# Nanobody designs against a Bacillaceae MobA-like protein

The target is a MobA-like NTP transferase domain-containing protein from Bacillaceae.

Target sequence: MNDIGAIILAAGMSKRMGQPKQFLNLHGKPLFRHAVETAVHSGLRPVVVVGGEQTELLKEHTRDLPAIVIHNPNFAEGLSSSLKAGVKAIQDKVSATFIFLADQPFIPVMVVKRLRETYDMAKSKNIKIIRPRYASVPGHPVLFDAEIFPELLCIEGNQGAQQVIQQHLAELKYVDFDNPLWGADIDTPEEWQRYK

Starting nanobody, numbered sequentially along the chain: QVKLQQSGGGLVQPGGSLRLSCAASESISLSALLGWYRQAPGNQRELVATILSGGLTNYADSVKGRFTISRDNAKNTVYLQMNNLEPGDTAVYYCNLYRARSVEEYYDYWGQGTQVTVSS

In silico complex, binder last:
């Protein structure tokens, strides 16, 4: 029935306040878990969380969710390697997937719903990528049609999917939202204190 | 395999209430998501409400404040209490149990469907 999945990229090595960023506590939960819950409650299936150094901790914090945690052994090679690991795990199960970042906890379910609806209406018009903009700033989650997966499996470096998006601008549709908070990441102690 | 048996439903006047039930044939895992979906003729199936084992819920905007999802773990049953029903709520309602164990093995289980008709 449900053939749109989600990949949560949670293999980052960035640290804030002495711990990996994705595990900072926000409102009683690790940061990454907010994105996972949004994906789950949006009806995305399967939901795959890509871990690196701390994969077992990710599993611990998702035992009560229908989310699949996988380990990317090449996590030190950068964001592209983690995205490839996620796509490889999901590609035979879905007709499209969303890509979420673990450090962007504020995306509401209504954004995902709106992006899905836009994709459903636009796929007959050769649109293969749906991307949100928050107060005119392109953000996440980004939806990719399965026709794009072979190209995602060939990316390298730290840019993730940006190279592939640039190659498909004619097949890209943006969806605008007015609230810049929804696409915000948490990067500094001041930001964490403001939102905690 | 898990079997989902639905009950409830029927014909009701606008403003009325109904309670749908969905009983699972075995214990529901901690990691399962339970939900209700609906499908009106000519439309795609749409998400109505979800509930996690810890009680966290989510609702479609169109039903928020009128519908309540709940679960009774001892009875392996999920409920949808529908209040202040409107003709736009007319649909076949399906319960769903989704669980994922690995990329090789995950499951969607669906109930048989229950017609809800709100007369105009």
């Amino acid at each position: 029935m449900n053939d749109i999945g989600a990949i949560i990229l949670a293999a980052g090595m960035s640290k804030r306040m002495g711990q990996p960023k994705q595990f900072l506590n926000l409102h009683g939960k690790p940061l990454f878990r907010h994105a996972v819950e949004t994906a789950v409650h949006s009806g995305l299936r399967p939901v795959v969380v890509v871990g690196g150094e701390q994969t077992e901790l990710l599993k611990e914090h998702t035992r009560d969710l229908p989310a699949i945690v996988i380990h990317n052994p090449n996590f030190a090679e950068g964001l592209s390697s983690s995205l490839k690991a996620g796509v490889k795990a999901i590609q035979d199960k879905v007709s499209a997937t969303f890509i979420f970042l673990a450090d962007q906890p504020f995306i509401p379910v209504m954004v995902v719903k709106r992006l899905r609806e836009t994709y459903d209406m636009a796929k007959s018009k050769n649109i293969k990528i749906i991307r949100p903009r928050y107060a005119s700033v392109p953000g996440h989650p980004v939806l990719f049609d399965a026709e794009i997966f072979p190209e995602l499996l060939c990316i390298e470096g730290n840019q993730g999917a940006q190279q592939v998006i640039q190659q498909h601008l004619a097949e890209l549709k943006y969806v605008d939202f007015d609230n810049p908070l929804w696409g915000a990441d948490i990067d500094t102690p001041e930001e964490w204190q403001r939102y905690k | 395999q898990v079997k989902l048996q639905q009950s409830g439903g029927g014909l009701v006047q606008p403003g009325g209430s109904l309670r749908l039930s969905c009983a699972a044939s075995e214990s529901i895992s901690l990691s399962a998501l339970l939900g209700w979906y609906r499908q009106a003729p000519g439309n795609q199936r749409e998400l109505v409400a979800t509930i996690l084992s810890g009680g966290l819920t989510n609702y479609a905007d169109s039903v928020k404040g009128r519908f309540t999802i709940s679960r009774d773990n001892a009875k392996n049953t999920v409920y949808l209490q529908m209040n202040n029903l409107e003709p736009g709520d007319t649909a076949v309602y399906y319960c769903n149990l989704y669980r994922a164990r690995s990329v090789e093995e995950y499951y969607d289980y669906w109930g048989q469907g229950t017609q809800v008709t709100v007369s105009s």

All structures and outcomes here are computed predictions, and none has been tested experimentally.

## Design 1: A32S and L56I

In the binder, CDR1 Ala32 has no stable target contact, while CDR2 Leu56 rests on the target's helical Glu37. The pair of replacements is predicted to be advantageous, and this design becomes the incumbent. Ser32 still makes no stable contact, and Ile56 only grazes target Lys29, Glu37 and His41, so the contacts do not explain the gain.

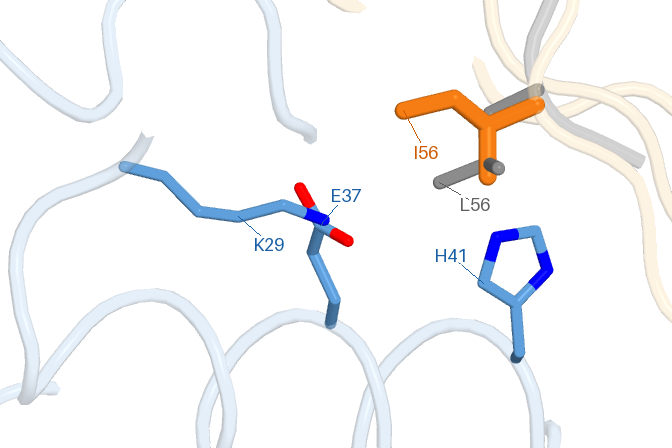
L56I near target Lys29, Glu37 and His41, with the old side chain gray, the new one orange and target residues blue. Throughout, dashed lines are the polar contacts of just the one model drawn; some don't hold up in repeat predictions, and the text doesn't count them.

## Design 2: L52F and Y106G

CDR2 Leu52 lies against target His41 and Leu65, and CDR3 Tyr106 against target Pro46 and Lys93. The modelled interaction gets much weaker, so the incumbent stays. Phe52 meets target Val40, His41 and Pro66, Gly106 loses contact, and the binder shifts, breaking its Thr50 hydrogen bond to His41. Either the bulkier ring or the missing side chain could be responsible.

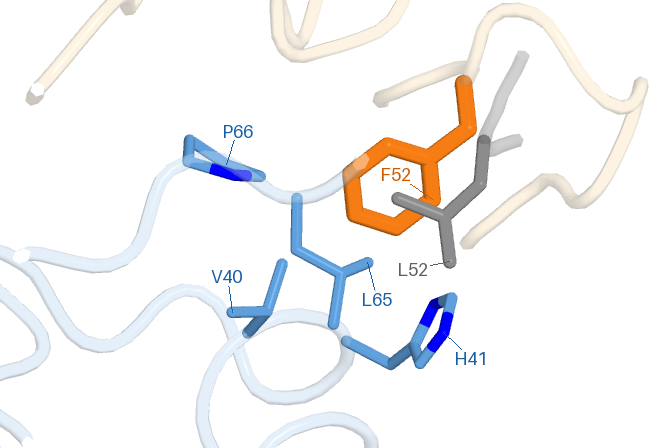
L52F with target Val40, His41, Leu65 and Pro66.

## Design 3: S31N

CDR1 Ser31 sits against Asp64 in a target loop. The replacement is predicted to be tolerated, without a gain, and is not kept. Asn31 brushes the loop from Arg63 to Pro66, suggesting room for a slightly larger polar group but little for it to grip.

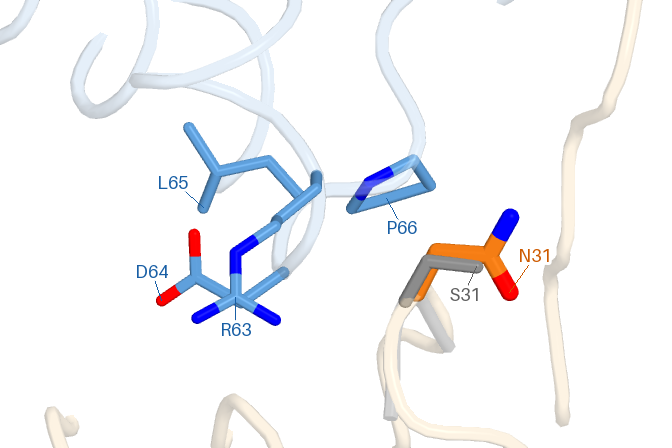
S31N beside target Arg63, Asp64, Leu65 and Pro66.

## Design 4: Y98L and S102L

In CDR3, Tyr98 lies against target Arg45 and Pro66, and Ser102 just reaches target Ile68. By the model, this design is far less likely to bind, and it is dropped. Leu98 keeps Arg45 but loses Pro66, while Leu102 remains peripheral. Losing the broad aromatic face is the likelier cause, although the two replacements are not separated.

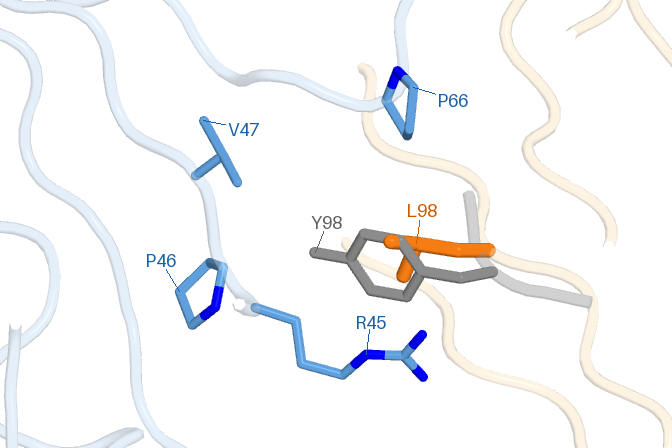
Y98L with target Arg45, Pro46, Val47 and Pro66.

## Design 5: Y106Q

Binder Tyr106 covers target Pro46 and Lys93. The replacement is predicted to boost binding, and Gln106 joins the incumbent. Glutamine retains the Pro46 contact, and binder Val103 now packs against Lys93. The ring is evidently dispensable, and a slimmer side chain may let CDR3 settle more comfortably.

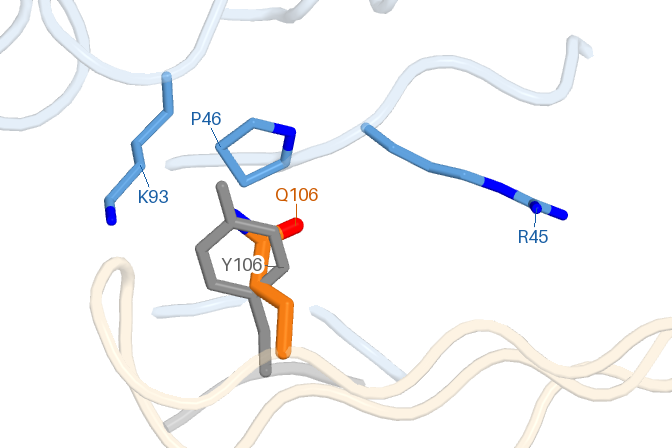
Y106Q with target Arg45, Pro46 and Lys93.

## Design 6: S31A and L33K

In the incumbent's CDR1, Ser31 skims the target's Arg63–Pro66 loop, and Leu33 contacts target Val40 and Pro66. The pair is predicted to be severely damaging and is discarded. Ala31 makes backbone hydrogen bonds to that loop and Lys33 bonds to the Val40 backbone, but binder Tyr37 and Asn96 lose their hydrogen bonds to target Arg45. A positive charge near that arginine may cost more than the new bonds return.

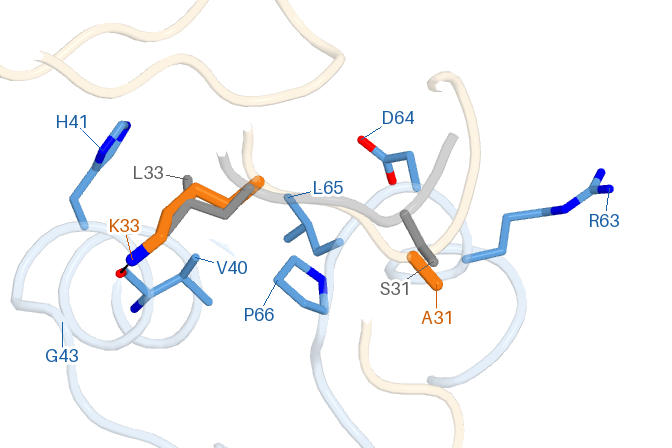
L33K and S31A with target Val40, His41, Gly43 and Arg63 through Pro66.

## Design 7: Y98V

Binder Tyr98 spans target Arg45 and Pro66. Replacing it alone is predicted to diminish binding sharply, and the incumbent stands. Val98 still touches both residues, yet binder Tyr37 loses its bond to Arg45 and binder Leu47 leaves target Ser42. Tyrosine probably offers a broad surface for the arginine and proline that a short, branched side chain cannot supply.

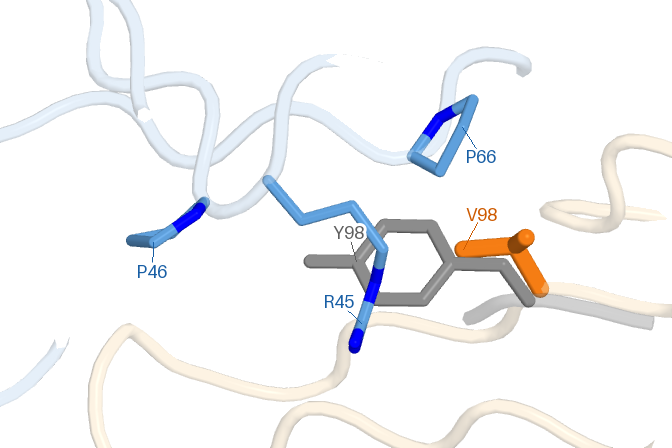
Y98V with target Arg45, Pro46 and Pro66.

## Design 8: T50I

CDR2 Thr50 hydrogen-bonds to His41 on the target helix. The modelled interaction becomes far weaker, so threonine stays. Ile50 only skims target Val40, His41 and Gly43, and the binder moves, losing the packing of its Leu33 and Leu47. Isoleucine is larger and lacks a hydroxyl, which suggests that a small polar partner for His41 helps fix the pose.

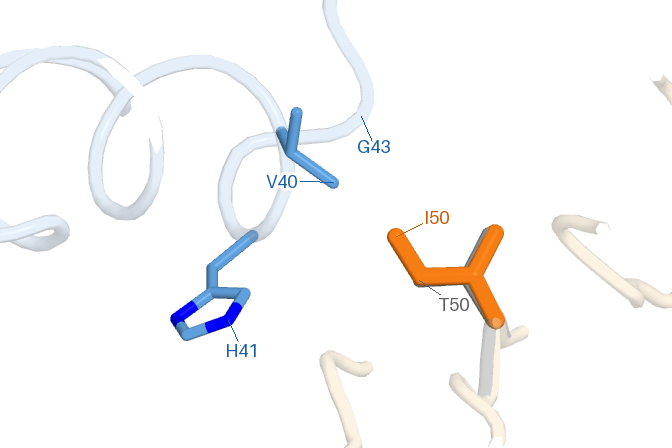
T50I near target Val40, His41 and Gly43, with the old binder superposed on the new pose.

## Design 9: S31K and L52Y

Binder Ser31 lightly meets the target's Arg63–Pro66 loop, and binder Leu52 sits against target His41 and Leu65. The design is much less likely to bind, by the model, and is set aside. Lys31 bonds to the backbone of target Thr62, Leu65 and Ala67, while Tyr52 bonds to target Arg33 and Glu37. These added contacts do not explain the loss, though accommodating two larger side chains may be costly.

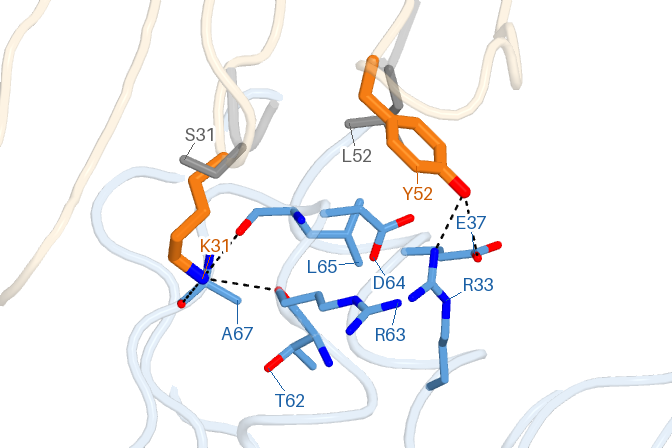
L52Y and S31K with target Arg33, Glu37, Thr62 through Leu65, and Ala67.

## Design 10: S31T, L33N and S102G

Binder Ser31 grazes the target's Arg63–Pro66 loop, Leu33 rests on target Val40 and Pro66, and Ser102 brushes target Ile68. Together the replacements are predicted to be highly damaging, and none is kept. Thr31 and Gly102 remain marginal, Asn33 loses Val40, and binder Val103 comes away from target Ile68 and Lys93. Lost nonpolar packing in both CDR1 and CDR3 may account for the decline.

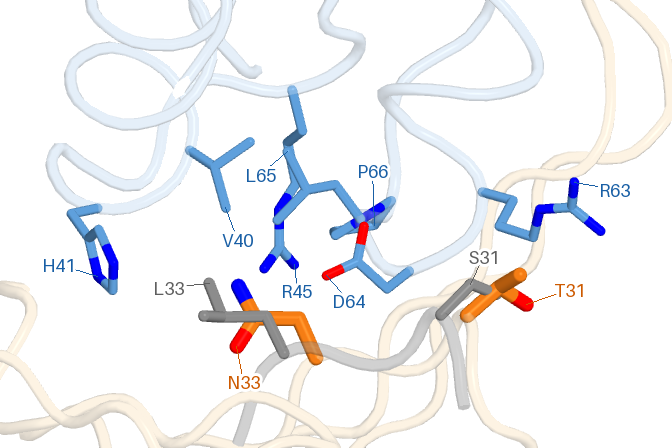
L33N and S31T with target Val40, His41, Arg45 and Arg63 through Pro66.

## Design 11: T50E and L52F

Both binder positions face target His41: Thr50 hydrogen-bonds to it, and Leu52 contacts it along with target Leu65. Predicted binding falls steeply, leaving the incumbent in place. Glu50 finds no stable partner, Phe52 again meets target Val40, His41 and Pro66, and binder Leu33 loses its packing. Removing Thr50 could be enough to explain this, given design 8, so the phenylalanine's share is uncertain.

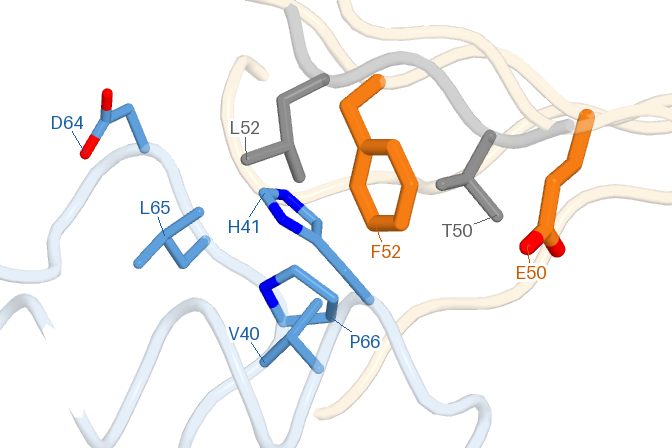
L52F and T50E with target Val40, His41, Asp64, Leu65 and Pro66.

## Design 12: L33W and A100L

Binder Leu33 touches target Val40 and Pro66, and CDR3 Ala100 touches Ile68 on a target strand. The pair is predicted to diminish binding and is not adopted. Trp33 extends to target Gly43 and Arg45, while Leu100 spreads over target Pro46 and Pro66 through Ile68. However, binder Tyr37 loses its Arg45 bond and binder Val103 loses Ile68, so the extra bulk may displace existing contacts.

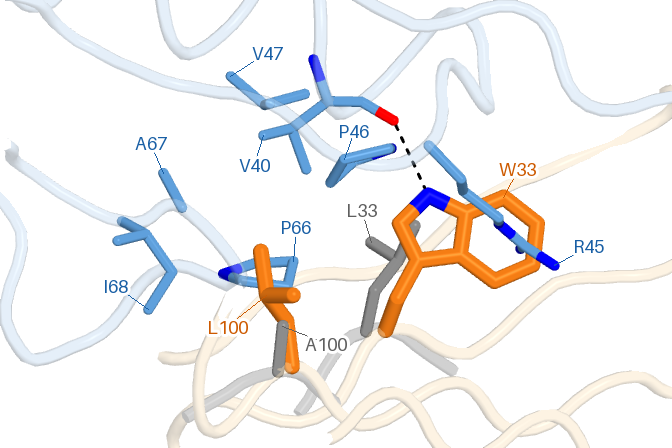
L33W and A100L with target Val40, Arg45, Pro46, Val47, Pro66, Ala67 and Ile68.

## Design 13: V103I

CDR3 Val103 nestles against target Ile68, Ile90 and Lys93. The modelled interaction is essentially unchanged, and valine is retained. Ile103 contacts target Pro46, Ile68, Ala89 and Lys93. This largely nonpolar patch seems to accept an extra carbon without rewarding it.

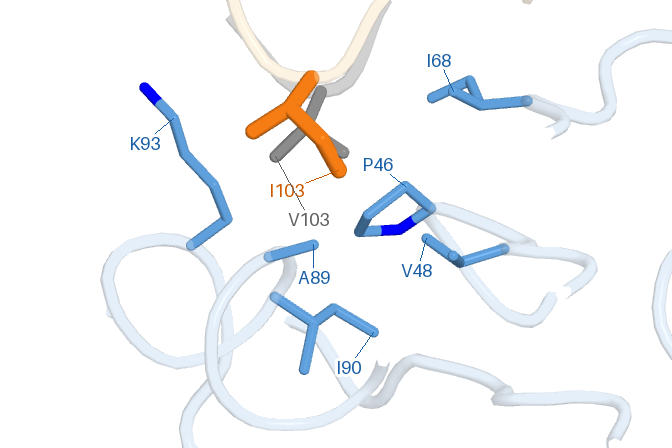
V103I with target Pro46, Val48, Ile68, Ala89, Ile90 and Lys93.

## Design 14: S31D, Y98S and S102K

Binder Ser31 and Ser102 lightly touch the target's Arg63–Pro66 loop and Ile68, respectively, while Tyr98 covers target Arg45 and Pro66. The model makes this design far less likely to bind, and it goes no further. Ser98 hardly reaches either partner, and binder Tyr37 loses its Arg45 bond. Asp31 lies against the like-charged target Asp64, and Lys102 stays peripheral. Losing the tyrosine ring is probably sufficient, as in design 7, though charge repulsion may contribute.

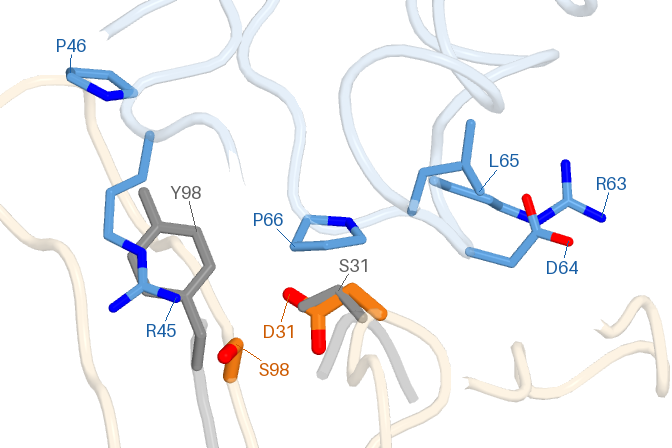
S31D and Y98S with target Arg45, Pro46 and Arg63 through Pro66.

## Design 15: T50L and V103W

Binder Thr50 bonds to target His41, and binder Val103 contacts target Ile68, Ile90 and Lys93. The combination is predicted to be very damaging and is rejected. Leu50 touches His41 but cannot hydrogen-bond through its side chain. Trp103 reaches target Pro46, Val48, Ile68, Ala89 and Lys93, while binder Gln106 loses Pro46. The missing hydroxyl at position 50 is again a plausible cause, which leaves the tryptophan's own effect unresolved.

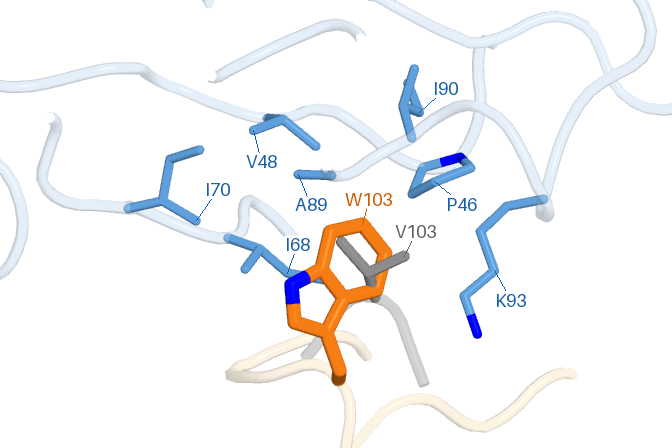
V103W with target Pro46, Val48, Ile68, Ile70, Ala89, Ile90 and Lys93.

## Design 16: L33T, I56L and V103T

Binder Leu33 rests on target Val40 and Pro66, Ile56 skims target Arg33, Glu37 and His41, and Val103 meets target Ile68, Ile90 and Lys93. The set is predicted to be tolerated, with no clear gain, so the incumbent holds. Thr33 preserves both contacts, Leu56 remains marginal, and Thr103 bonds to the target's Ala89 backbone while still touching Lys93. Compact, branched threonine appears to fit both 33 and 103, although opposing effects could cancel.

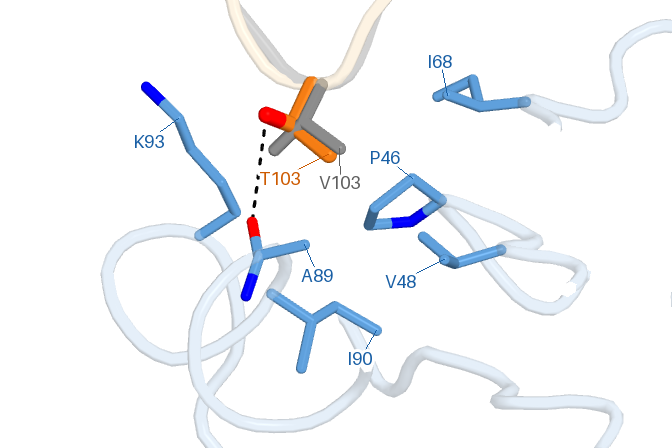
V103T with target Pro46, Val48, Ile68, Ala89, Ile90 and Lys93.

## Design 17: L33R, R99E and A100V

Binder Leu33 contacts target Val40 and Pro66. In CDR3, Arg99 grazes Pro66 and Ala100 sits on target Ile68. The modelled interaction weakens greatly, and the incumbent is unchanged. The binder's new Arg33 bonds to the Val40 backbone, Glu99 has no stable contact, and Val100 adds Pro66. As with Lys33, binder Tyr37 and Asn96 lose their bonds to target Arg45, again suggesting that a long cation at 33 disturbs this network.

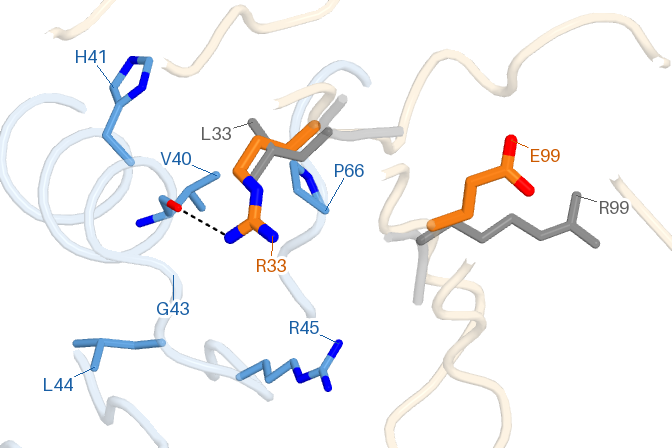
L33R and R99E with target Val40, His41, Gly43, Leu44, Arg45 and Pro66.

## Design 18: L30I, G54S and I56S

CDR1 Leu30 brushes target Asp64. In CDR2, Gly54 has no stable contact and Ile56 skims target Arg33, Glu37 and His41. The set is predicted to boost binding and becomes the incumbent. Ile30 packs against Asp64, Ser54 grazes Arg33 and Asp64, and Ser56 hydrogen-bonds to Glu37 and His41, while binder Leu52 gains Glu37. A small hydroxyl probably suits this polar helix face better than a hydrocarbon, though no replacement is tested alone.

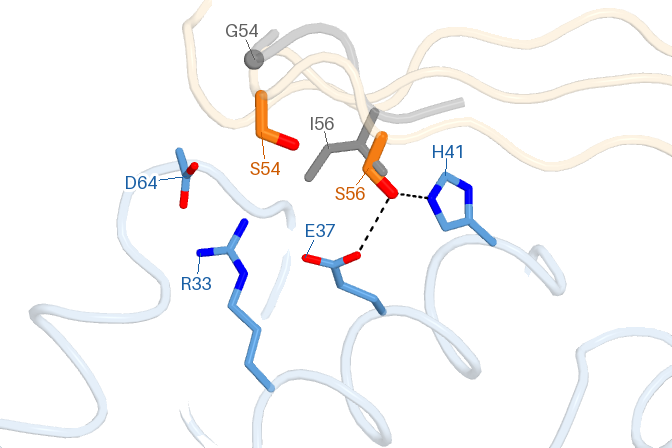
I56S and G54S with target Arg33, Glu37, His41 and Asp64.

## The final design

Design 18 is the best overall, carrying L30I, A32S, G54S, L56S and Y106Q relative to the start. It is predicted to be far more likely to bind than the starting nanobody, and its interface is modelled with confidence.

Final sequence: QVKLQQSGGGLVQPGGSLRLSCAASESISISSLLGWYRQAPGNQRELVATILSSGSTNYADSVKGRFTISRDNAKNTVYLQMNNLEPGDTAVYYCNLYRARSVEEQYDYWGQGTQVTVSS

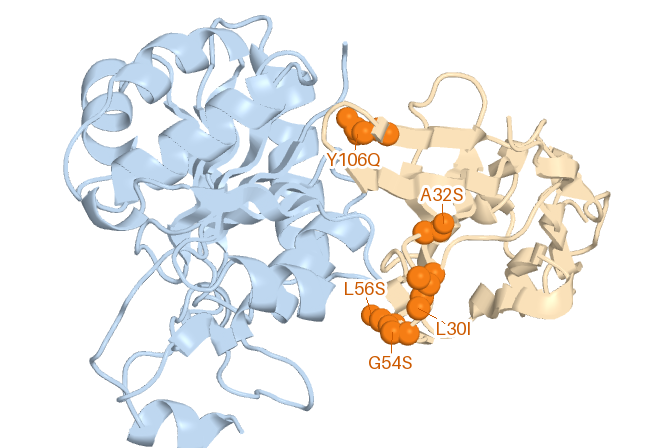
The final complex, with the target pale blue, the binder pale orange and side chains that differ from the start as orange spheres.

## What the target wants from a binder

At the target helix bearing Glu37 and His41, the predictions favor small hydroxyl side chains: Thr50 above all, and probably Ser56. Binder Leu52 and Asn58 pack around His41, and Leu47 rests on target Ser42. At target Arg45 they favor the ring of Tyr98, which also covers Pro66, alongside a hydrogen bond from Asn96 and a salt bridge from Asp108.

Elsewhere, modest side chains fare best. Binder position 33 takes leucine or apparently threonine against target Val40, and Ile30 and Ser31 meet target Asp64. In CDR3, Ala100 and Val103 cover target Ile68, with isoleucine or threonine also tolerated at 103. Glu104 forms a salt bridge with target Lys93, and glutamine is preferred to tyrosine at 106, beside target Pro46.

The clearest predicted liabilities are replacing Thr50 or shrinking Tyr98. Aromatics at 52, and lysine, arginine, asparagine or tryptophan at 33, also deserve caution, though they appear only in combinations. The predictions favor preserving the contacts around target His41 and Arg45 over adding larger side chains to make new ones.